A binder at this site has to satisfy a mostly helical surface where aromatic and aliphatic side chains lie among lysines and polar amides. It must cover the greasy parts without leaving the polar groups buried and unpaired. The target is a DUF1659 domain-containing protein from Lachnotalea sp. AF33-28, possibly just one domain of it, and the binder is a nanobody. All structures and binding outcomes here come from computation, and none from experiment.

Target: MKCAGKRRGWGRKMNKNHLIGTKELTYDNAHKMKLEYFLISEDRERTRSLYGIRIRKTVDARQVETETTPALSASRDFVEQMIYKLMVNTVTPITLYEVVDDLIG

Starting nanobody: QVQLQESGGGLVQPGGSLRLSCAASGSDFSKYIFGWYRQPPGKQREWVATINGDGDTVYADSVKGRFAISRDNAKNTVYLQMNDLKPEDTAVYYCNAFLGRASSWGQGTQVTVSS

In silico complex, binder last:
Amino acid sequence: MKCAGKRRGWGRKMNKNHLIGTKELTYDNAHKMKLEYFLISEDRERTRSLYGIRIRKTVDARQVETETTPALSASRDFVEQMIYKLMVNTVTPITLYEVVDDLIG
Amino acid sequence: QVQLQESGGGLVQPGGSLRLSCAASGSDFSKYIFGWYRQPPGKQREWVATINGDGDTVYADSVKGRFAISRDNAKNTVYLQMNDLKPEDTAVYYCNAFLGRASSWGQGTQVTVSS
């Protein structure tokens, strides 16, 4: 179970970004939004890796907005399954923390 | 709690098609997020596709354009239409349902694409 109430930070540099999936949407019949969903892993010289989530938003090939969670779990499978839920519900960087908090409770 | 039963698996030649069904019993079907996963021989289970209550879908890159997940809320059933099947699609296919933190899995159905 993840540690509630204490943020486990990534350093300024992420160890690995693993792209899980991409969602492209056209809205207002004029703008193209691209959402990229990443699994972030921290491979410190510890016995286990920790995993989190990053979402990157691009609008009309520009306007990059990015949000990254802290480390959420040592279970890769748990975090990946969370990402699939975020993707299907079109979660964006702005709402990422709110939705993740609801999922982990 | 939802109970899931997969069906529709079988033996098919490369390039062929199959439609998998996942019958769900229990209440609140329309609120669940459903997914299809598969476990190829000797490999770990991998994600295939997900569908939410509004019918929005997302797919793994390996199946985009070939597979289609859908749901029929009146029949409490989720489908996976698999077209242009390849030997690497050979796996046990599992249906999965999510509501909040709750997760349920079916028993799986075997799909074999002959070489």

Numbering runs sequentially along each chain, without an antibody scheme. At the start, the nanobody's framework residues Tyr37 and Trp47 rest on target Tyr84, CDR2 gathers around target Val88, and CDR3 reaches target Lys85 and Ile104. Each trial mutates the template, meaning the best nanobody so far, and is compared with it.

The first trial changes valine 58 to isoleucine in CDR2 and phenylalanine 98 to tryptophan in CDR3. The valine lies against target Lys23, Met87 and Val88, the phenylalanine against Lys85. The predicted effect is positive, and both mutations enter the template. Ile58 keeps Met87 and Val88 and trades Lys23 for Tyr84, while Trp98 adds target Phe78 and Gln81. The larger side chains probably cover more nonpolar surface, though neither can be credited alone.

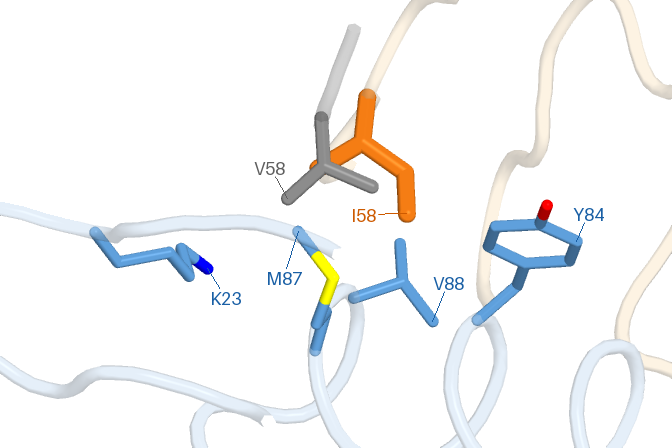
Valine 58 to isoleucine beside target Lys23, Tyr84, Met87 and Val88, with the old side chain gray, the new one orange and the target's residues blue. The close-ups each come from a single predicted structure, whose polar contacts are dashed; the text follows the consensus of the predictions, so the two can differ.

The second trial takes aspartate 56 to tyrosine and threonine 57 to asparagine, at CDR2 positions that only graze target Val88. The predicted effect is strongly negative. The nanobody has no reliable placement, so there are no contacts to explain the loss.

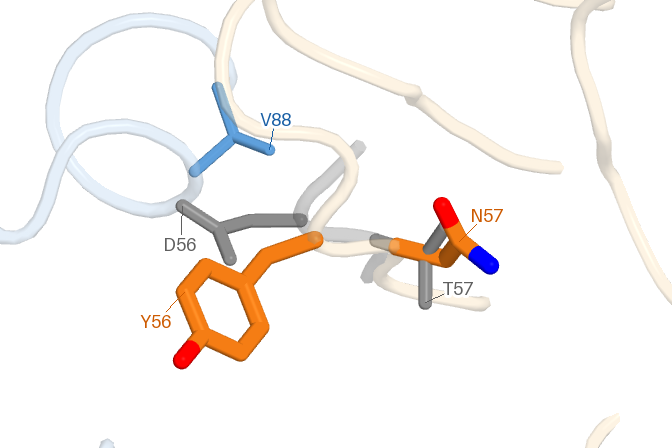
Aspartate 56 to tyrosine and threonine 57 to asparagine near target Val88, overlaid on the template's pose.

The third trial pairs isoleucine 33 to tyrosine, in CDR1, with isoleucine 58 to tryptophan. Ile33 leans on target Lys85, and Ile58 on Tyr84, Met87 and Val88. A large negative effect is predicted, and the docking becomes uncertain. Either ring may be too bulky for a space that fits isoleucine.

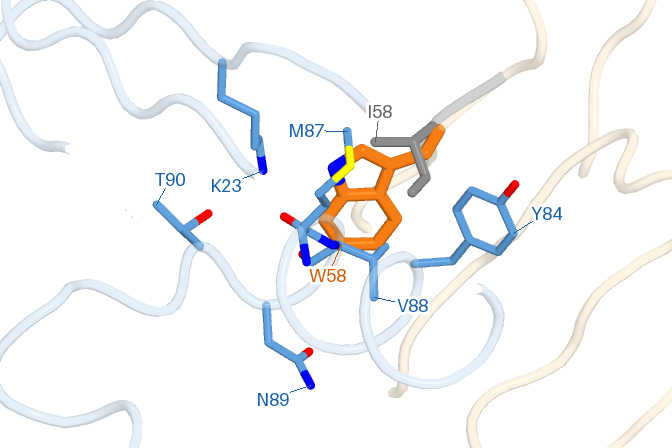
Isoleucine 58 to tryptophan, overlaid on the template's pose near target Tyr84, Met87 and Val88.

In the fourth trial, CDR2 carries isoleucine 51 to arginine and asparagine 52 to glutamine. Ile51 just brushes target Val88, whereas Asn52 packs against it and hydrogen-bonds to its backbone and to target Asn89. The prediction is sharply negative, with no dependable pose. Glutamine's extra methylene could misplace the amide, but the arginine might equally disturb the loop.

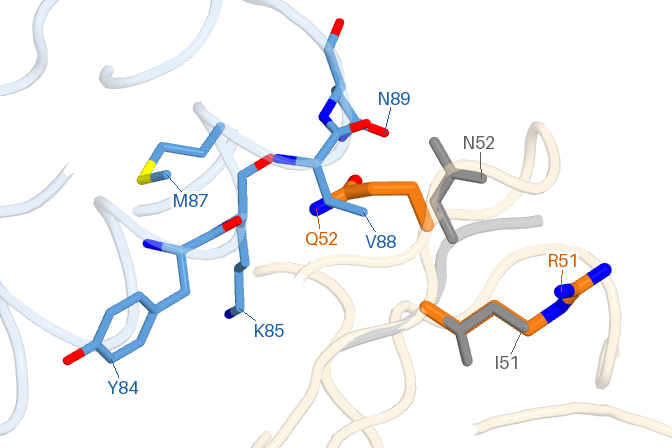
Asparagine 52 to glutamine and isoleucine 51 to arginine, overlaid on the template's pose near target Val88 and Asn89.

The fifth trial changes isoleucine 58 to leucine and returns tryptophan 98 to phenylalanine. The isoleucine covers target Tyr84, Met87 and Val88, and the tryptophan spans Phe78, Gln81 and Lys85. Here the predicted effect is large and negative, and no pose is trustworthy. Phe98 was accommodated at the start, so suspicion falls on leucine's different branching, or on the combination.

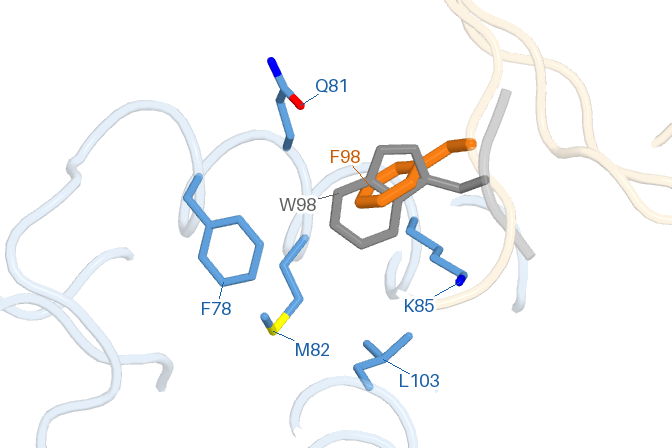
Tryptophan 98 to phenylalanine among target Phe78, Gln81, Met82, Lys85 and Leu103.

The sixth trial makes one mutation, asparagine 52 to isoleucine, at the residue bonded to target Val88 and Asn89. Its predicted effect is heavily negative. No convincing complex emerges, plausibly because a hydrocarbon side chain cannot replace the amide's hydrogen bonds.

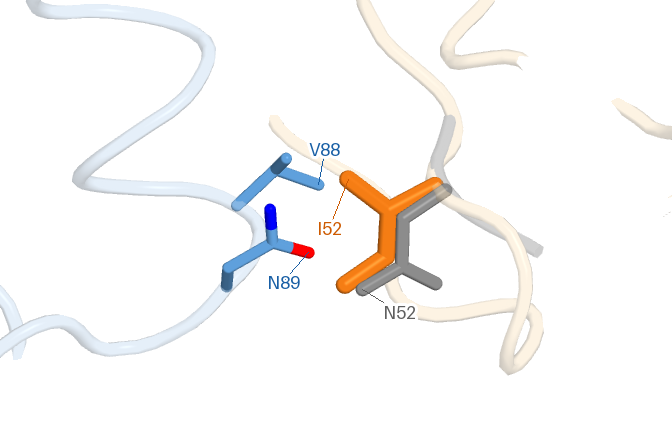
Asparagine 52 to isoleucine, overlaid on the template's pose beside target Val88 and Asn89.

The seventh trial combines threonine 50 to isoleucine with asparagine 52 to lysine. Both CDR2 residues sit against target Val88, the asparagine also bonding to Asn89. The pair has a strongly negative predicted effect and leaves the pose unresolved. A long, charged lysine seems a poor substitute for a short amide, although the isoleucine may contribute.

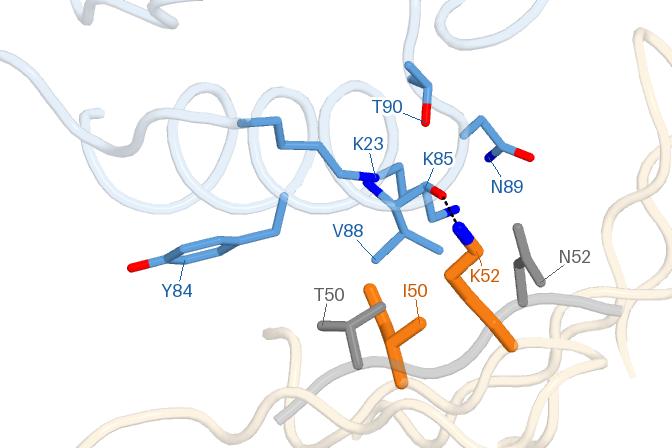
Asparagine 52 to lysine and threonine 50 to isoleucine near target Lys85, Val88 and Asn89.

For the eighth trial, isoleucine 33 goes to phenylalanine and isoleucine 51 to leucine. The former contacts target Lys85, and the latter scarcely reaches Val88. The effect is predicted to be very negative. Without a credible pose the cause is open, though a ring at position 33 may crowd the interface.

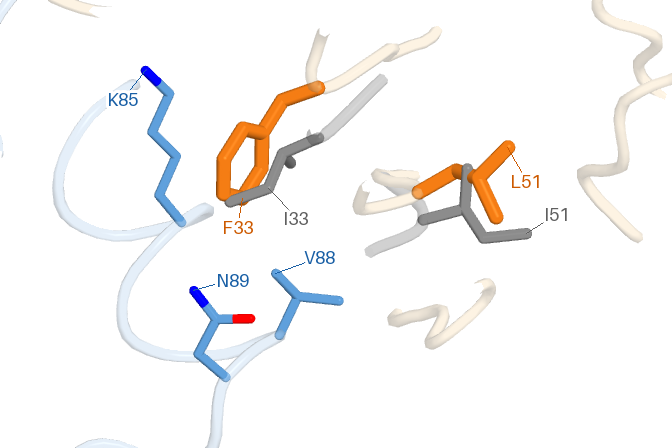
Isoleucine 33 to phenylalanine and isoleucine 51 to leucine near target Lys85, Val88 and Asn89.

The ninth trial introduces threonine 50 to phenylalanine and threonine 57 to methionine. Thr50 presses on target Val88, which Thr57 only skims. The predicted effect is negative by a wide margin, and the nanobody's position is undetermined. Perhaps position 50 lacks room for a ring, but the methionine cannot be ruled out.

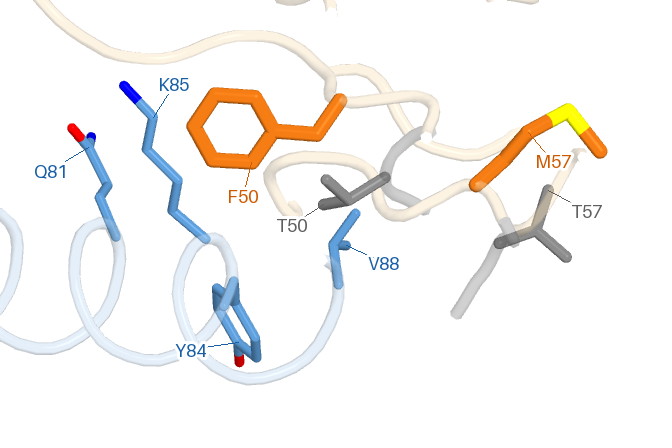
Threonine 50 to phenylalanine and threonine 57 to methionine near target Tyr84, Lys85 and Val88.

The tenth trial tests asparagine 52 to leucine, again where the amide meets target Val88 and Asn89. A steeply negative effect is predicted, with no reliable docking. Leucine is close to asparagine in size and shape, which suggests that filling the space is not enough and the polar atoms matter.

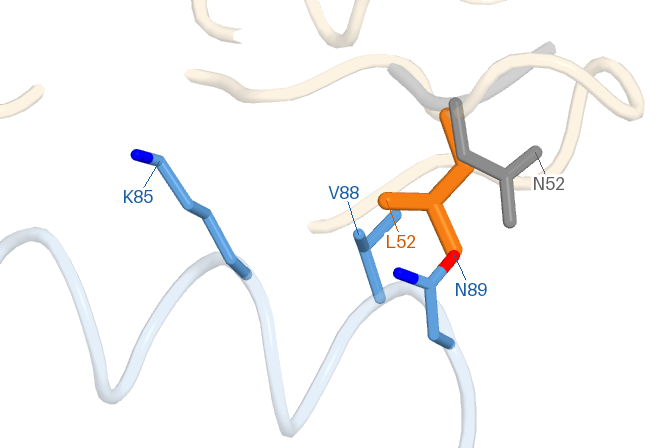
Asparagine 52 to leucine, overlaid on the template's pose near target Lys85, Val88 and Asn89.

The eleventh trial, asparagine 52 to glycine, removes the side chain that engages target Val88 and Asn89. The predicted effect is strongly negative. Gly52 hardly touches Val88 and makes neither hydrogen bond. Binder Asp56 gains a salt bridge to target Lys23, which apparently cannot make up for them.

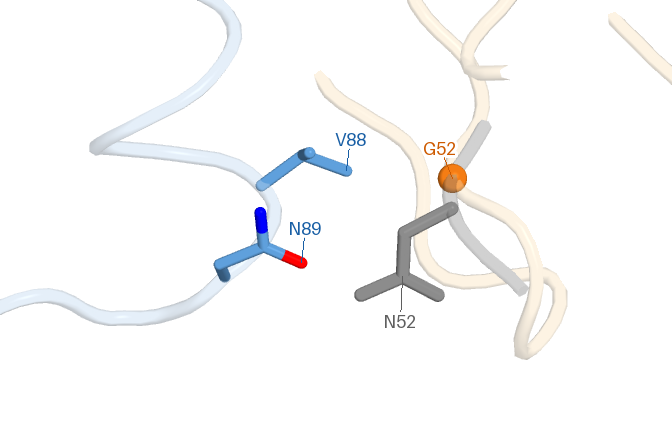
Asparagine 52 to glycine beside target Val88 and Asn89.

The twelfth trial changes aspartate 56 to proline and isoleucine 58 back to valine. Asp56 is at the fringe of target Val88, while Ile58 meets Tyr84, Met87 and Val88. The prediction is deeply negative, and the pose is in doubt. Since the starting design docks with valine, proline's constraint on the CDR2 backbone is the likelier cause.

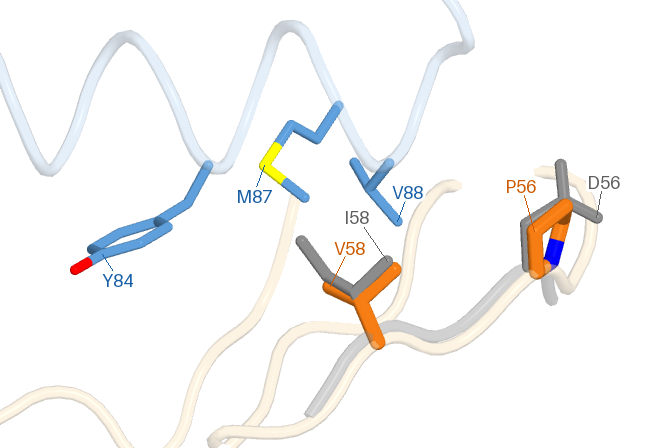
Isoleucine 58 to valine and aspartate 56 to proline, overlaid on the template's pose near target Tyr84, Met87 and Val88.

The thirteenth trial mutates only threonine 50 to aspartate, at its contact with target Val88. This has a large negative predicted effect and yields no secure pose. A carboxylate beside valine would probably shed water without gaining a partner. Together with the bulkier replacements, this suggests a need for something small and uncharged.

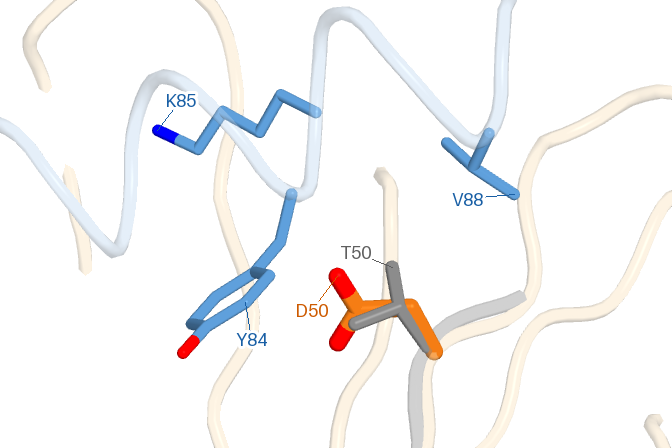
Threonine 50 to aspartate, overlaid on the template's pose near target Tyr84, Lys85 and Val88.

The fourteenth trial joins asparagine 52 to serine with glycine 100 to isoleucine in CDR3. Asn52 bonds to target Val88 and Asn89, and in this template Gly100 lightly touches target Asp102 and Leu103. The predicted effect is severely negative, with no well-defined complex. Serine may be too short to bridge both partners, or isoleucine may restrict the loop.

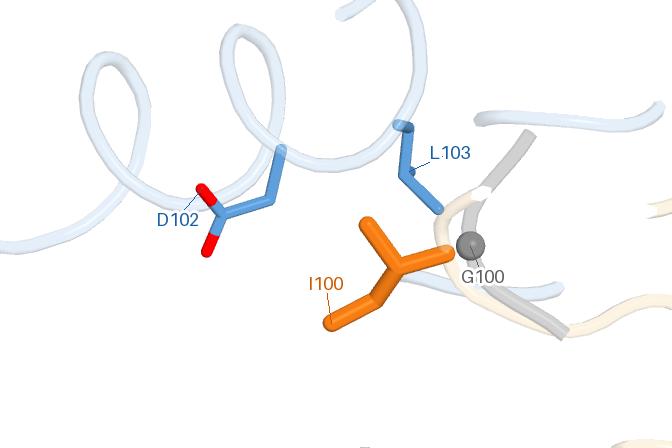
Glycine 100 to isoleucine, overlaid on the template's pose beside target Asp102 and Leu103.

The fifteenth trial changes arginine 101 to glycine, removing a CDR3 side chain that rests on target Ile104. The predicted effect is positive, and this variant becomes the template. Gly101 forms a backbone-to-backbone hydrogen bond with target Leu103. Binder Trp98 now also bonds to the Leu103 backbone, binder Asn96 to target Lys85, and binder Ser103 to target Gln81. Glycine's small size and flexibility probably let the whole loop settle closer.

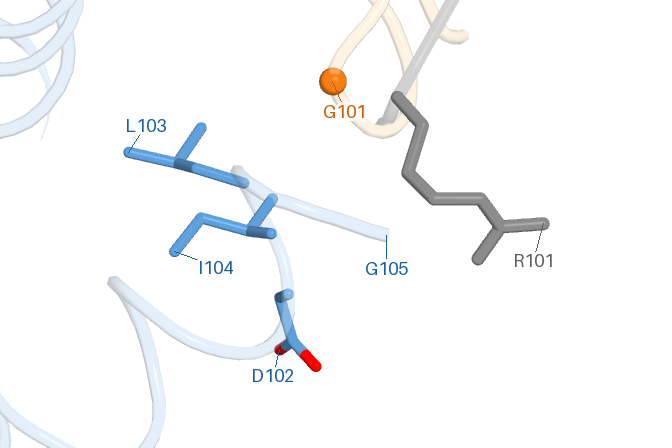
Arginine 101 to glycine beside target Asp102, Leu103, Ile104 and Gly105.

The sixteenth trial alters CDR1, with tyrosine 32 to histidine and isoleucine 33 to valine. Tyr32 has no persistent target contact, and Ile33 lies on target Lys85. The effect is predicted to be strongly negative. His32 likewise makes no lasting contact and Val33 still meets Lys85, but binder Trp98 loses its bond to the target's Leu103 backbone. CDR1 may help position CDR3, though the responsible mutation is unknown.

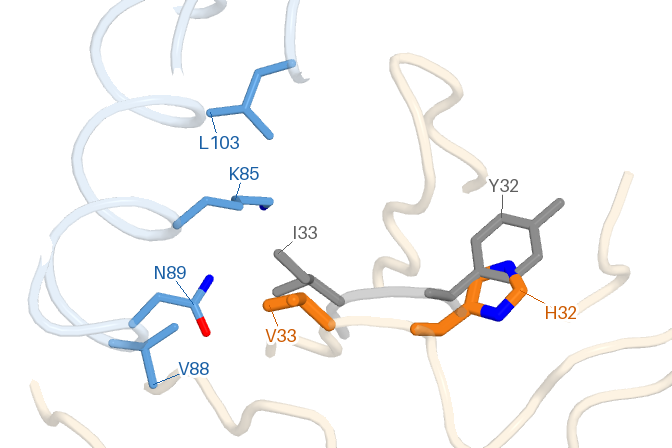
Isoleucine 33 to valine and tyrosine 32 to histidine near target Lys85, Val88, Asn89 and Leu103.

The best design overall comes from the fifteenth trial and carries valine 58 to isoleucine, phenylalanine 98 to tryptophan and arginine 101 to glycine. Its predicted binding is far better than that of the start, although the modelled interface is only moderately confident.

Final nanobody: QVQLQESGGGLVQPGGSLRLSCAASGSDFSKYIFGWYRQPPGKQREWVATINGDGDTIYADSVKGRFAISRDNAKNTVYLQMNDLKPEDTAVYYCNAWLGGASSWGQGTQVTVSS

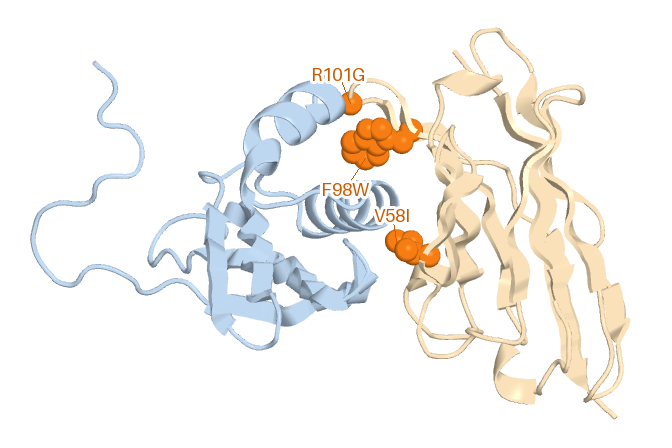
The final complex, with the target pale blue, the nanobody pale orange and the side chains that differ from the start as orange spheres.

The predictions favor a binder that covers the target's helical stretch from Phe78 to Asn89 and pairs with its backbone at Val88 and Leu103. In CDR2, that means asparagine at 52 for hydrogen bonds to target Val88 and Asn89, a small uncharged threonine at 50, and isoleucine at 58 over target Tyr84, Met87 and Val88. Binder Trp47 and Ile33 supply packing against target Tyr84 and Lys85, respectively. In CDR3, they favor a broad tryptophan ring at 98 across target Phe78, Gln81, Met82, Lys85 and Leu103, glycine at 101, and the small polar Asn96 and Ser103 for target Lys85 and Gln81.

They argue most clearly against a nonpolar or missing side chain at binder position 52 and a negative charge at 50. Rings at 33, 50 or 58, proline at 56 and bulk at 100 also look best avoided, though each was tried only alongside another mutation.